Biochemist: The target is a predicted HicB-family nuclease of the RNase H fold from Acidaminococcaceae, possibly a single domain of it: MKDINFYMNLDYPYEITPEEDSGYHAEIPLLPGCIAHGETEEEALQYLNVAKCEWISGMLERHIPIPQPPYKVISVSHNWKRTGR

The starting nanobody, numbered sequentially along its chain, is: QVQLQESGGGLVQTGGSLRLSCKASGRTFSTYAYAWSRQAPGKQREFVASIFRITGFEYYSGSVKGRFTVSRDNAKETVYLQMNDLKPEDSAVYYCAAYEGGAVIGRPEYYKYWGRGTQVTVSS

Modelled complex:
Amino acid sequence: MKDINFYMNLDYPYEITPEEDSGYHAEIPLLPGCIAHGETEEEALQYLNVAKCEWISGMLERHIPIPQPPYKVISVSHNWKRTGR
Amino acid sequence: QVQLQESGGGLVQTGGSLRLSCKASGRTFSTYAYAWSRQAPGKQREFVASIFRITGFEYYSGSVKGRFTVSRDNAKETVYLQMNDLKPEDSAVYYCAAYEGGAVIGRPEYYKYWGRGTQVTVSS
Repeated sequence: MKDINFYMNLDYPYEITPEEDSGYHAEIPLLPGCIAHGETEEEALQYLNVAKCEWISGMLERHIPIPQPPYKVISVSHNWKRTGR
Repeated sequence: QVQLQESGGGLVQTGGSLRLSCKASGRTFSTYAYAWSRQAPGKQREFVASIFRITGFEYYSGSVKGRFTVSRDNAKETVYLQMNDLKPEDSAVYYCAAYEGGAVIGRPEYYKYWGRGTQVTVSS
């Protein structure tokens, strides 16, 4: 059975980018519209996890299939971007 | 399409309180997440607070945390911003915003629907 805990334990790739003004933008590309801002990288990722929970809960509520991440992708050195799981 | 109408703005002395309301019409209120932003003359619009639709998570900018409280009342189809301990730097037009189909913290440019705003003026 795939519940909120199942998806929250999956390793979704994320992107984190410094903002021009201040702080960091974080998003999960496989979950469109799952986005957070924080003043530090750590804060942005913490809020991204809160946003992930809200995003997935919304799809489960509506019985919409949730994309699952592919198996682990090694960071692409020739297309550098800060990424993580 | 949803329409948002803010109310409750006005003139208040430093240290005072106001409660803003944002009434949603045209769609089921419970399908949206809501945020408040503000814009002072000559400044960029800045994020104030937001509240998630399902988890109810509340997020506040550092400048208002501890003084402002966002809430939602599904029965009245209304979002509130309780503003306490108001300061002159809180003077601005306050906007209500909404979106559906995502989960966004601290990024007002991702909100799709915006109200016309309500003026808050805090006198010294």

Structural biologist: All structures and outcomes here are computed, and no binding has been measured.

Biochemist: The first trial is Y59E. In the binder's CDR2, Y59 rests against target Y47. Would that replacement be an upgrade for binding?

Structural biologist: No, a large predicted downgrade. The complex can no longer be modelled reliably. A charged carboxylate is probably a poor substitute for one ring meeting another.

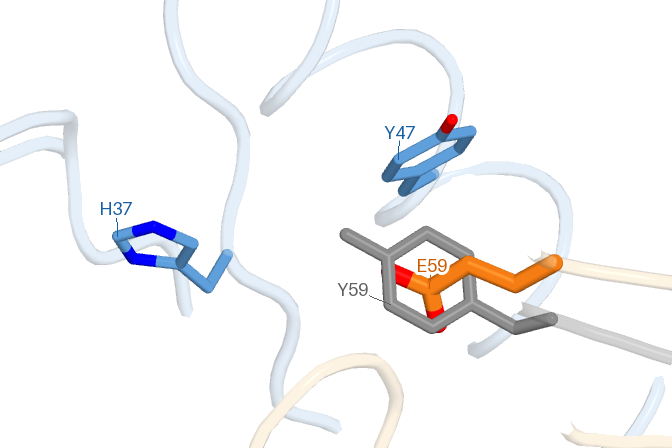
Y59E beside target H37 and Y47, with the old side chain gray, the new one orange and target residues blue. The close-ups each come from a single predicted structure, whose polar contacts are dashed; the text follows the consensus of the predictions, so the two can differ.

Biochemist: Nearby, binder F57 lies against target Y47 and V50. Is F57I a favourable change?

Structural biologist: No, it is predicted to be strongly unfavourable, and the binder's placement becomes uncertain. Isoleucine is hydrophobic too, but may lack the ring's reach and flat face.

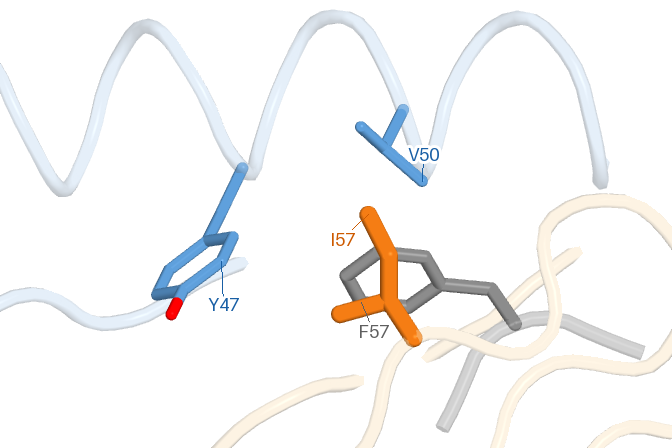
F57I with target Y47 and V50.

Biochemist: In CDR3, V104 only grazes target G33 and I35. How would you classify V104I?

Structural biologist: Affinity-enhancing in the prediction, so it becomes the running best. I104 grazes the same residues, while binder R107 gains packing against target E19. Those contacts hardly explain the improvement.

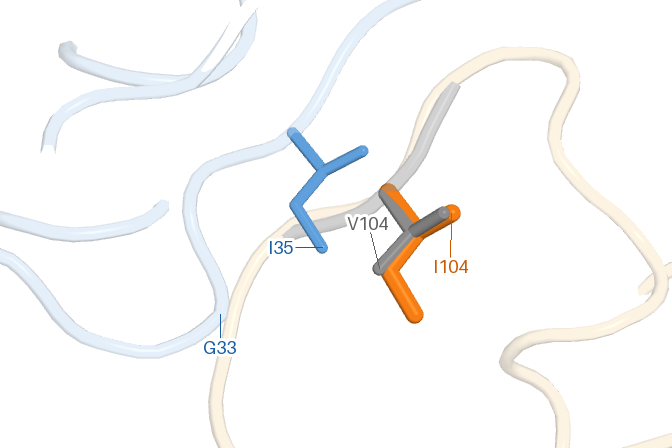
V104I with target G33 and I35.

Biochemist: P108, also in CDR3, has no lasting contact with the target. Is binding preserved, improved or reduced after P108L?

Structural biologist: Preserved, the model says, and the running best stays. Leucine finds no partner either, and R107 loses its extra packing against target E19 at no evident cost.

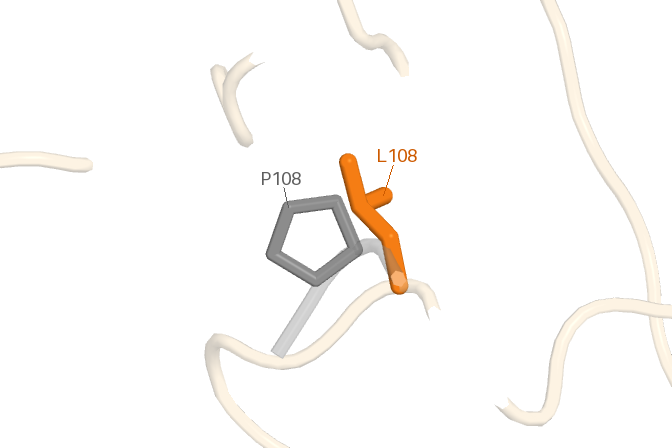
P108L, with no target residue close enough to draw.

Biochemist: Take G102A/I105T in CDR3. G102 brushes target P32, G33 and W55. I105 makes backbone hydrogen bonds with target I35 and H37 and nestles against A36, Y47 and V50. An upgrade?

Structural biologist: Yes, a predicted upgrade, and both replacements join the running best. A102 sits against target A51, E54 and W55, as binder A103 did before, and A103 loses its backbone bonds to target G33 and I35. T105 lets go, while I104 takes over the backbone bonds to target I35 and H37. The loop appears to slip by one residue, though neither replacement can be credited alone.

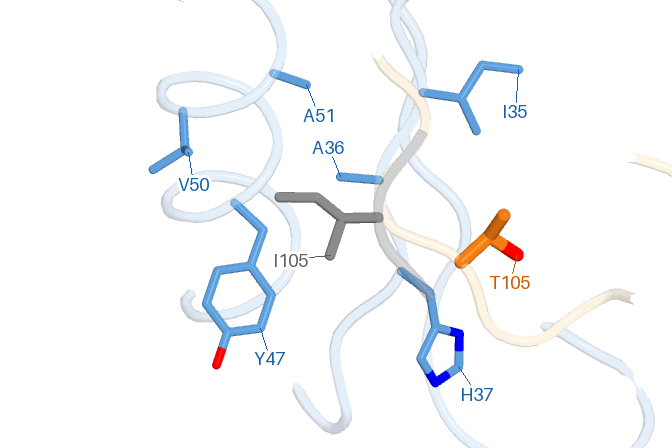
I105T with target I35, A36, H37, Y47, V50 and A51.

Biochemist: Binder F57 still meets target Y47 and V50. Is F57M favourable?

Structural biologist: No, it is computed to be very unfavourable. Methionine keeps target V50 but misses Y47, and binder I104 loses touch with target A51. A flexible chain seems unable to stand in for the ring.

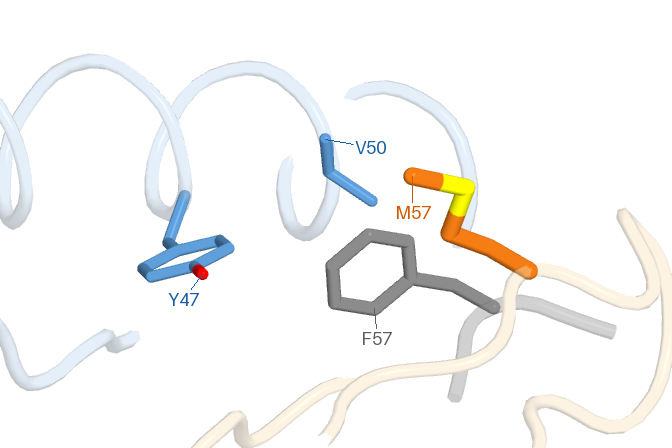
F57M with target Y47 and V50.

Biochemist: Y110 in CDR3 leans on target I35. Which class does Y110R fall into?

Structural biologist: Affinity-reducing, by prediction. Arginine only skims target G33 and I35, probably because a charged, mobile side chain covers isoleucine less well than tyrosine does.

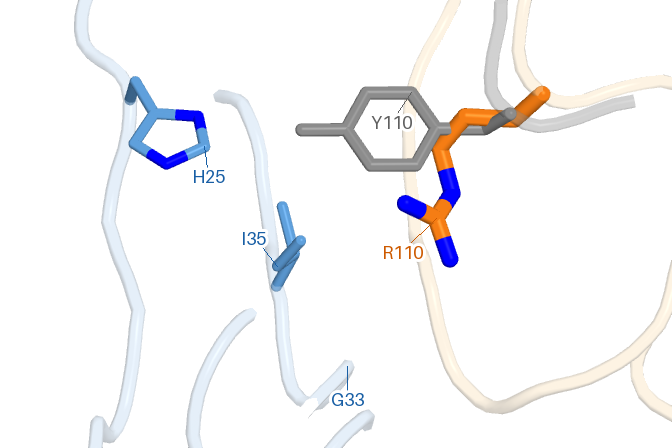
Y110R with target H25, G33 and I35.

Biochemist: T55 in CDR2 touches target C53 and E54, hydrogen-bonding to E54 through both backbone and side chain. Does T55K preserve, improve or reduce binding?

Structural biologist: Predicted binding is greatly reduced. Lysine holds no lasting contact, and binder F52 comes away from target V50, A51 and E54. New contacts, including a salt bridge from binder R53 to target E54, do not compensate. The site likely needs threonine's compact shape and hydroxyl more than a complementary charge.

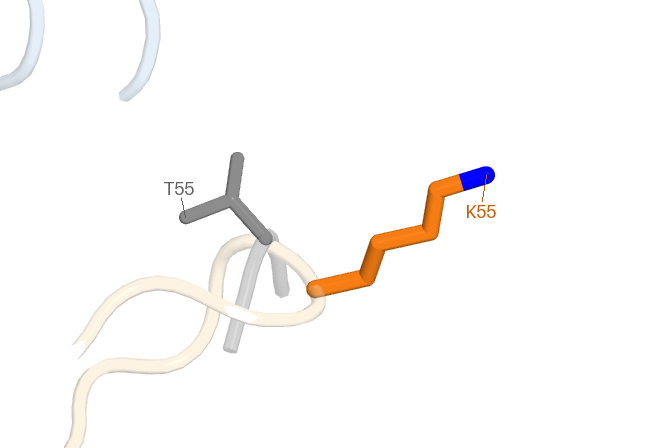
T55K, with the old binder laid onto the new pose and no target residue close enough to draw.

Biochemist: Binder I104 now has backbone bonds to target I35 and H37 and fits against A36, Y47, V50 and A51. Would I104Q be an upgrade?

Structural biologist: No, a predicted downgrade. Glutamine keeps the backbone bonds and the A36 contact, and adds a hydrogen bond to target H37's backbone, but gives up Y47, V50 and A51. The polar gain apparently cannot repay the lost hydrophobic fit.

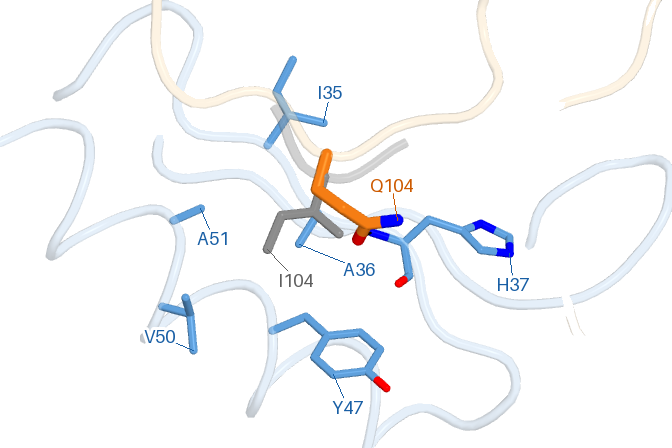
I104Q with target I35, A36, H37, Y47, V50 and A51.

Biochemist: Next is R53L/I104K. R53 in CDR2 makes a backbone bond to target E54 and a salt bridge with E61, and I104 sits as just described. Is the pair favourable?

Structural biologist: No, the prediction is sharply unfavourable, and the binder shifts position. Both residues keep their backbone bonds, but L53 loses the salt bridge and K104 retains side-chain packing only with target Y47. Binder F57 also leaves that tyrosine. Losing an ion pair or putting charge in a hydrophobic patch could each hurt; this trial cannot separate them.

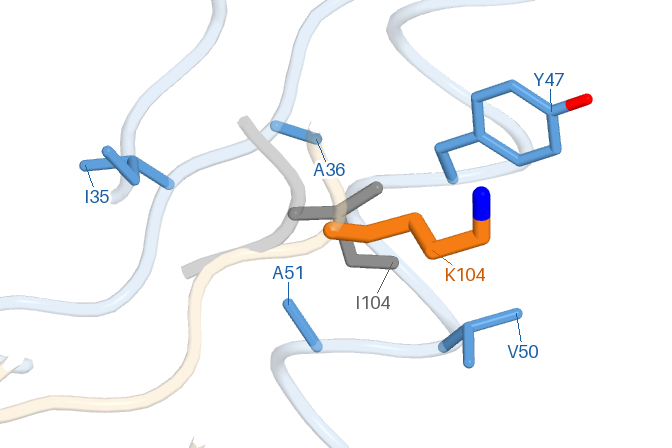
I104K with target I35, A36, Y47, V50 and A51.

Biochemist: T31 in CDR1 makes no persistent target contact. How do you classify T31I?

Structural biologist: Predicted affinity-enhancing, and it is carried into the running best. I31 makes no lasting contact either, so the effect is presumably indirect. Binder A102 gains backbone bonds to target G33 and I35, and T105 hydrogen-bonds to target H37, although I104 loses target A51.

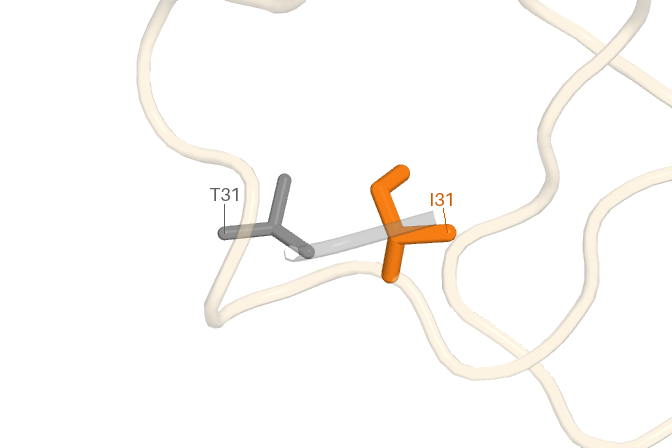
T31I, with no target residue near enough to show.

Biochemist: What about F57L, where the binder's ring meets target Y47 and V50? Preserved, improved or reduced?

Structural biologist: Much reduced, in the model. Leucine, like methionine, reaches only target V50. Binder T105 loses target H37, and binder R53 comes near the like-charged target R62. With isoleucine also faring badly, the aromatic ring seems to be what matters.

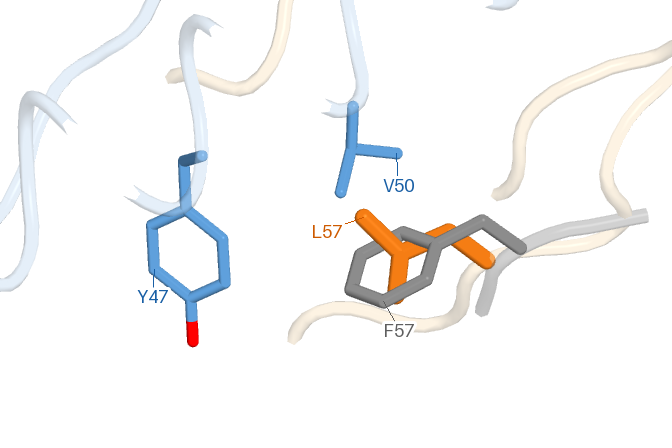
F57L with target Y47 and V50.

Biochemist: F29 in CDR1 lies along target R62. Would F29Y be an upgrade?

Structural biologist: No, more of a wash in the prediction, so it is not kept. Tyrosine makes the same contact, and its hydroxyl seems to add nothing.

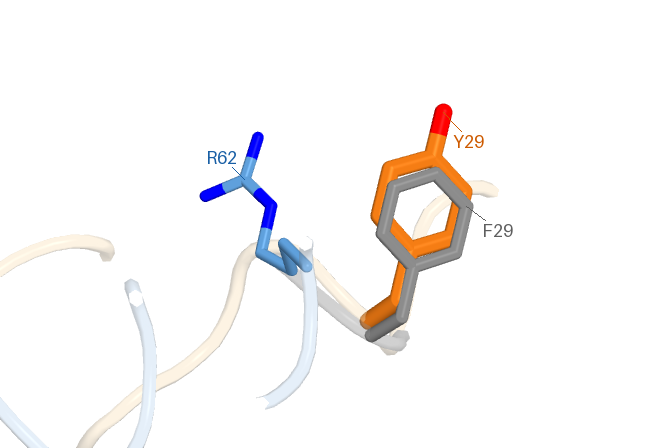
F29Y with target R62.

Biochemist: Consider A103R/R107A in CDR3. A103 touches target I35, while R107 forms a salt bridge with target E19 and rests on H37. Is that favourable?

Structural biologist: No, it is expected to be highly unfavourable. R103 scarcely reaches target G33 and I35, A107 loses its contacts, and binder T105 and Y110 both leave target H37. The missing salt bridge or the added bulk may unseat the loop, but their shares are unknown.

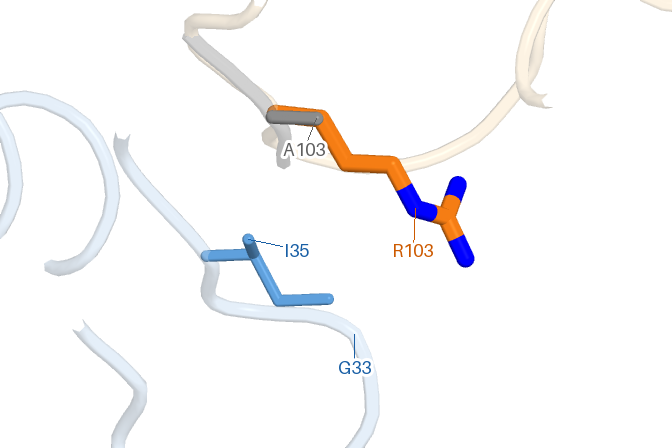
A103R with target G33 and I35.

Biochemist: S30 in CDR1 just brushes target R62. How does S30E classify?

Structural biologist: Neutral for predicted affinity, so serine stays. Glutamate remains at the fringe of target R62 and forms no salt bridge, suggesting that a nearby opposite charge is not enough.

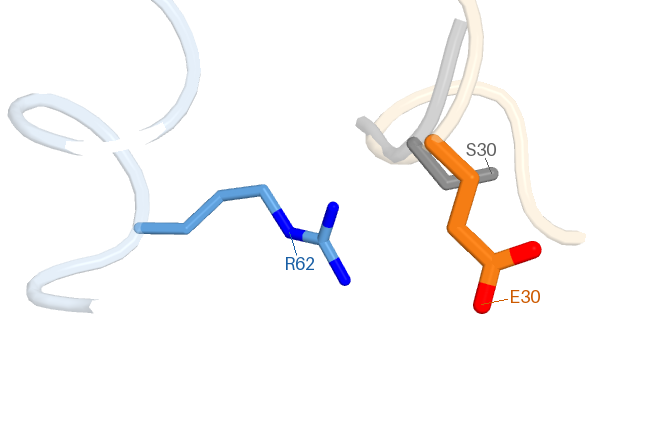
S30E with target R62.

Biochemist: Binder I104 keeps its backbone bonds to target I35 and H37 and its packing against Y47 and V50. Is binding preserved, improved or reduced with I104L?

Structural biologist: Reduced, according to the prediction. Leucine has the same partners, so the contacts do not explain it. Isoleucine's branching next to the backbone may better suit this strand-like stretch.

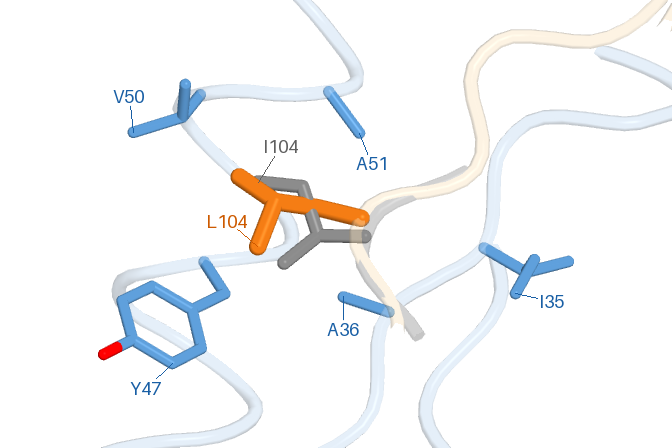
I104L with target I35, A36, Y47, V50 and A51.

Biochemist: Which design is best overall?

Structural biologist: T31I/G102A/V104I/I105T, which is predicted to bind far better than the start, with a confidently modelled interface. Its sequence is: QVQLQESGGGLVQTGGSLRLSCKASGRTFSIYAYAWSRQAPGKQREFVASIFRITGFEYYSGSVKGRFTVSRDNAKETVYLQMNDLKPEDSAVYYCAAYEGAAITGRPEYYKYWGRGTQVTVSS

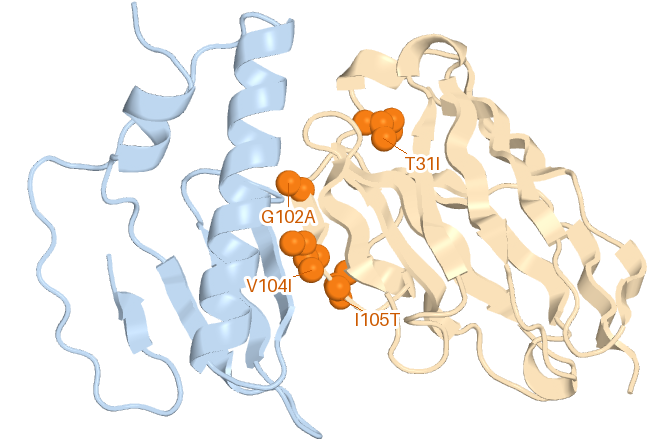
The final complex, with the target pale blue, the binder pale orange and side chains that differ from the start as orange spheres.

Biochemist: So what does this target want from a binder?

Structural biologist: The predictions favor a CDR2 that grips the target's helix from Y47 to E61. That means aromatic rings at binder 52, 57 and 59, isoleucine at 54, threonine at 55 bonding to target E54, and arginine at 53 reaching target E61.

They also favor CDR3 pairing backbone to backbone with target G33, I35 and H37. In the best design, small alanines occupy binder 102 and 103, I104 fits against target Y47 and V50, T105 bonds to target H37, R107 pairs with target E19, and Y110 covers target I35. The evidence for 53, 102, 103, 105 and 107 comes from paired replacements, and 52 and 54 are untested. Away from the contacts, isoleucine is favored at binder 31, while 29, 30 and 108 tolerate the replacements tried.

The predictions argue against aliphatic side chains at binder 57, polar ones or even leucine at 104, and charged replacements at 55, 59 or 110.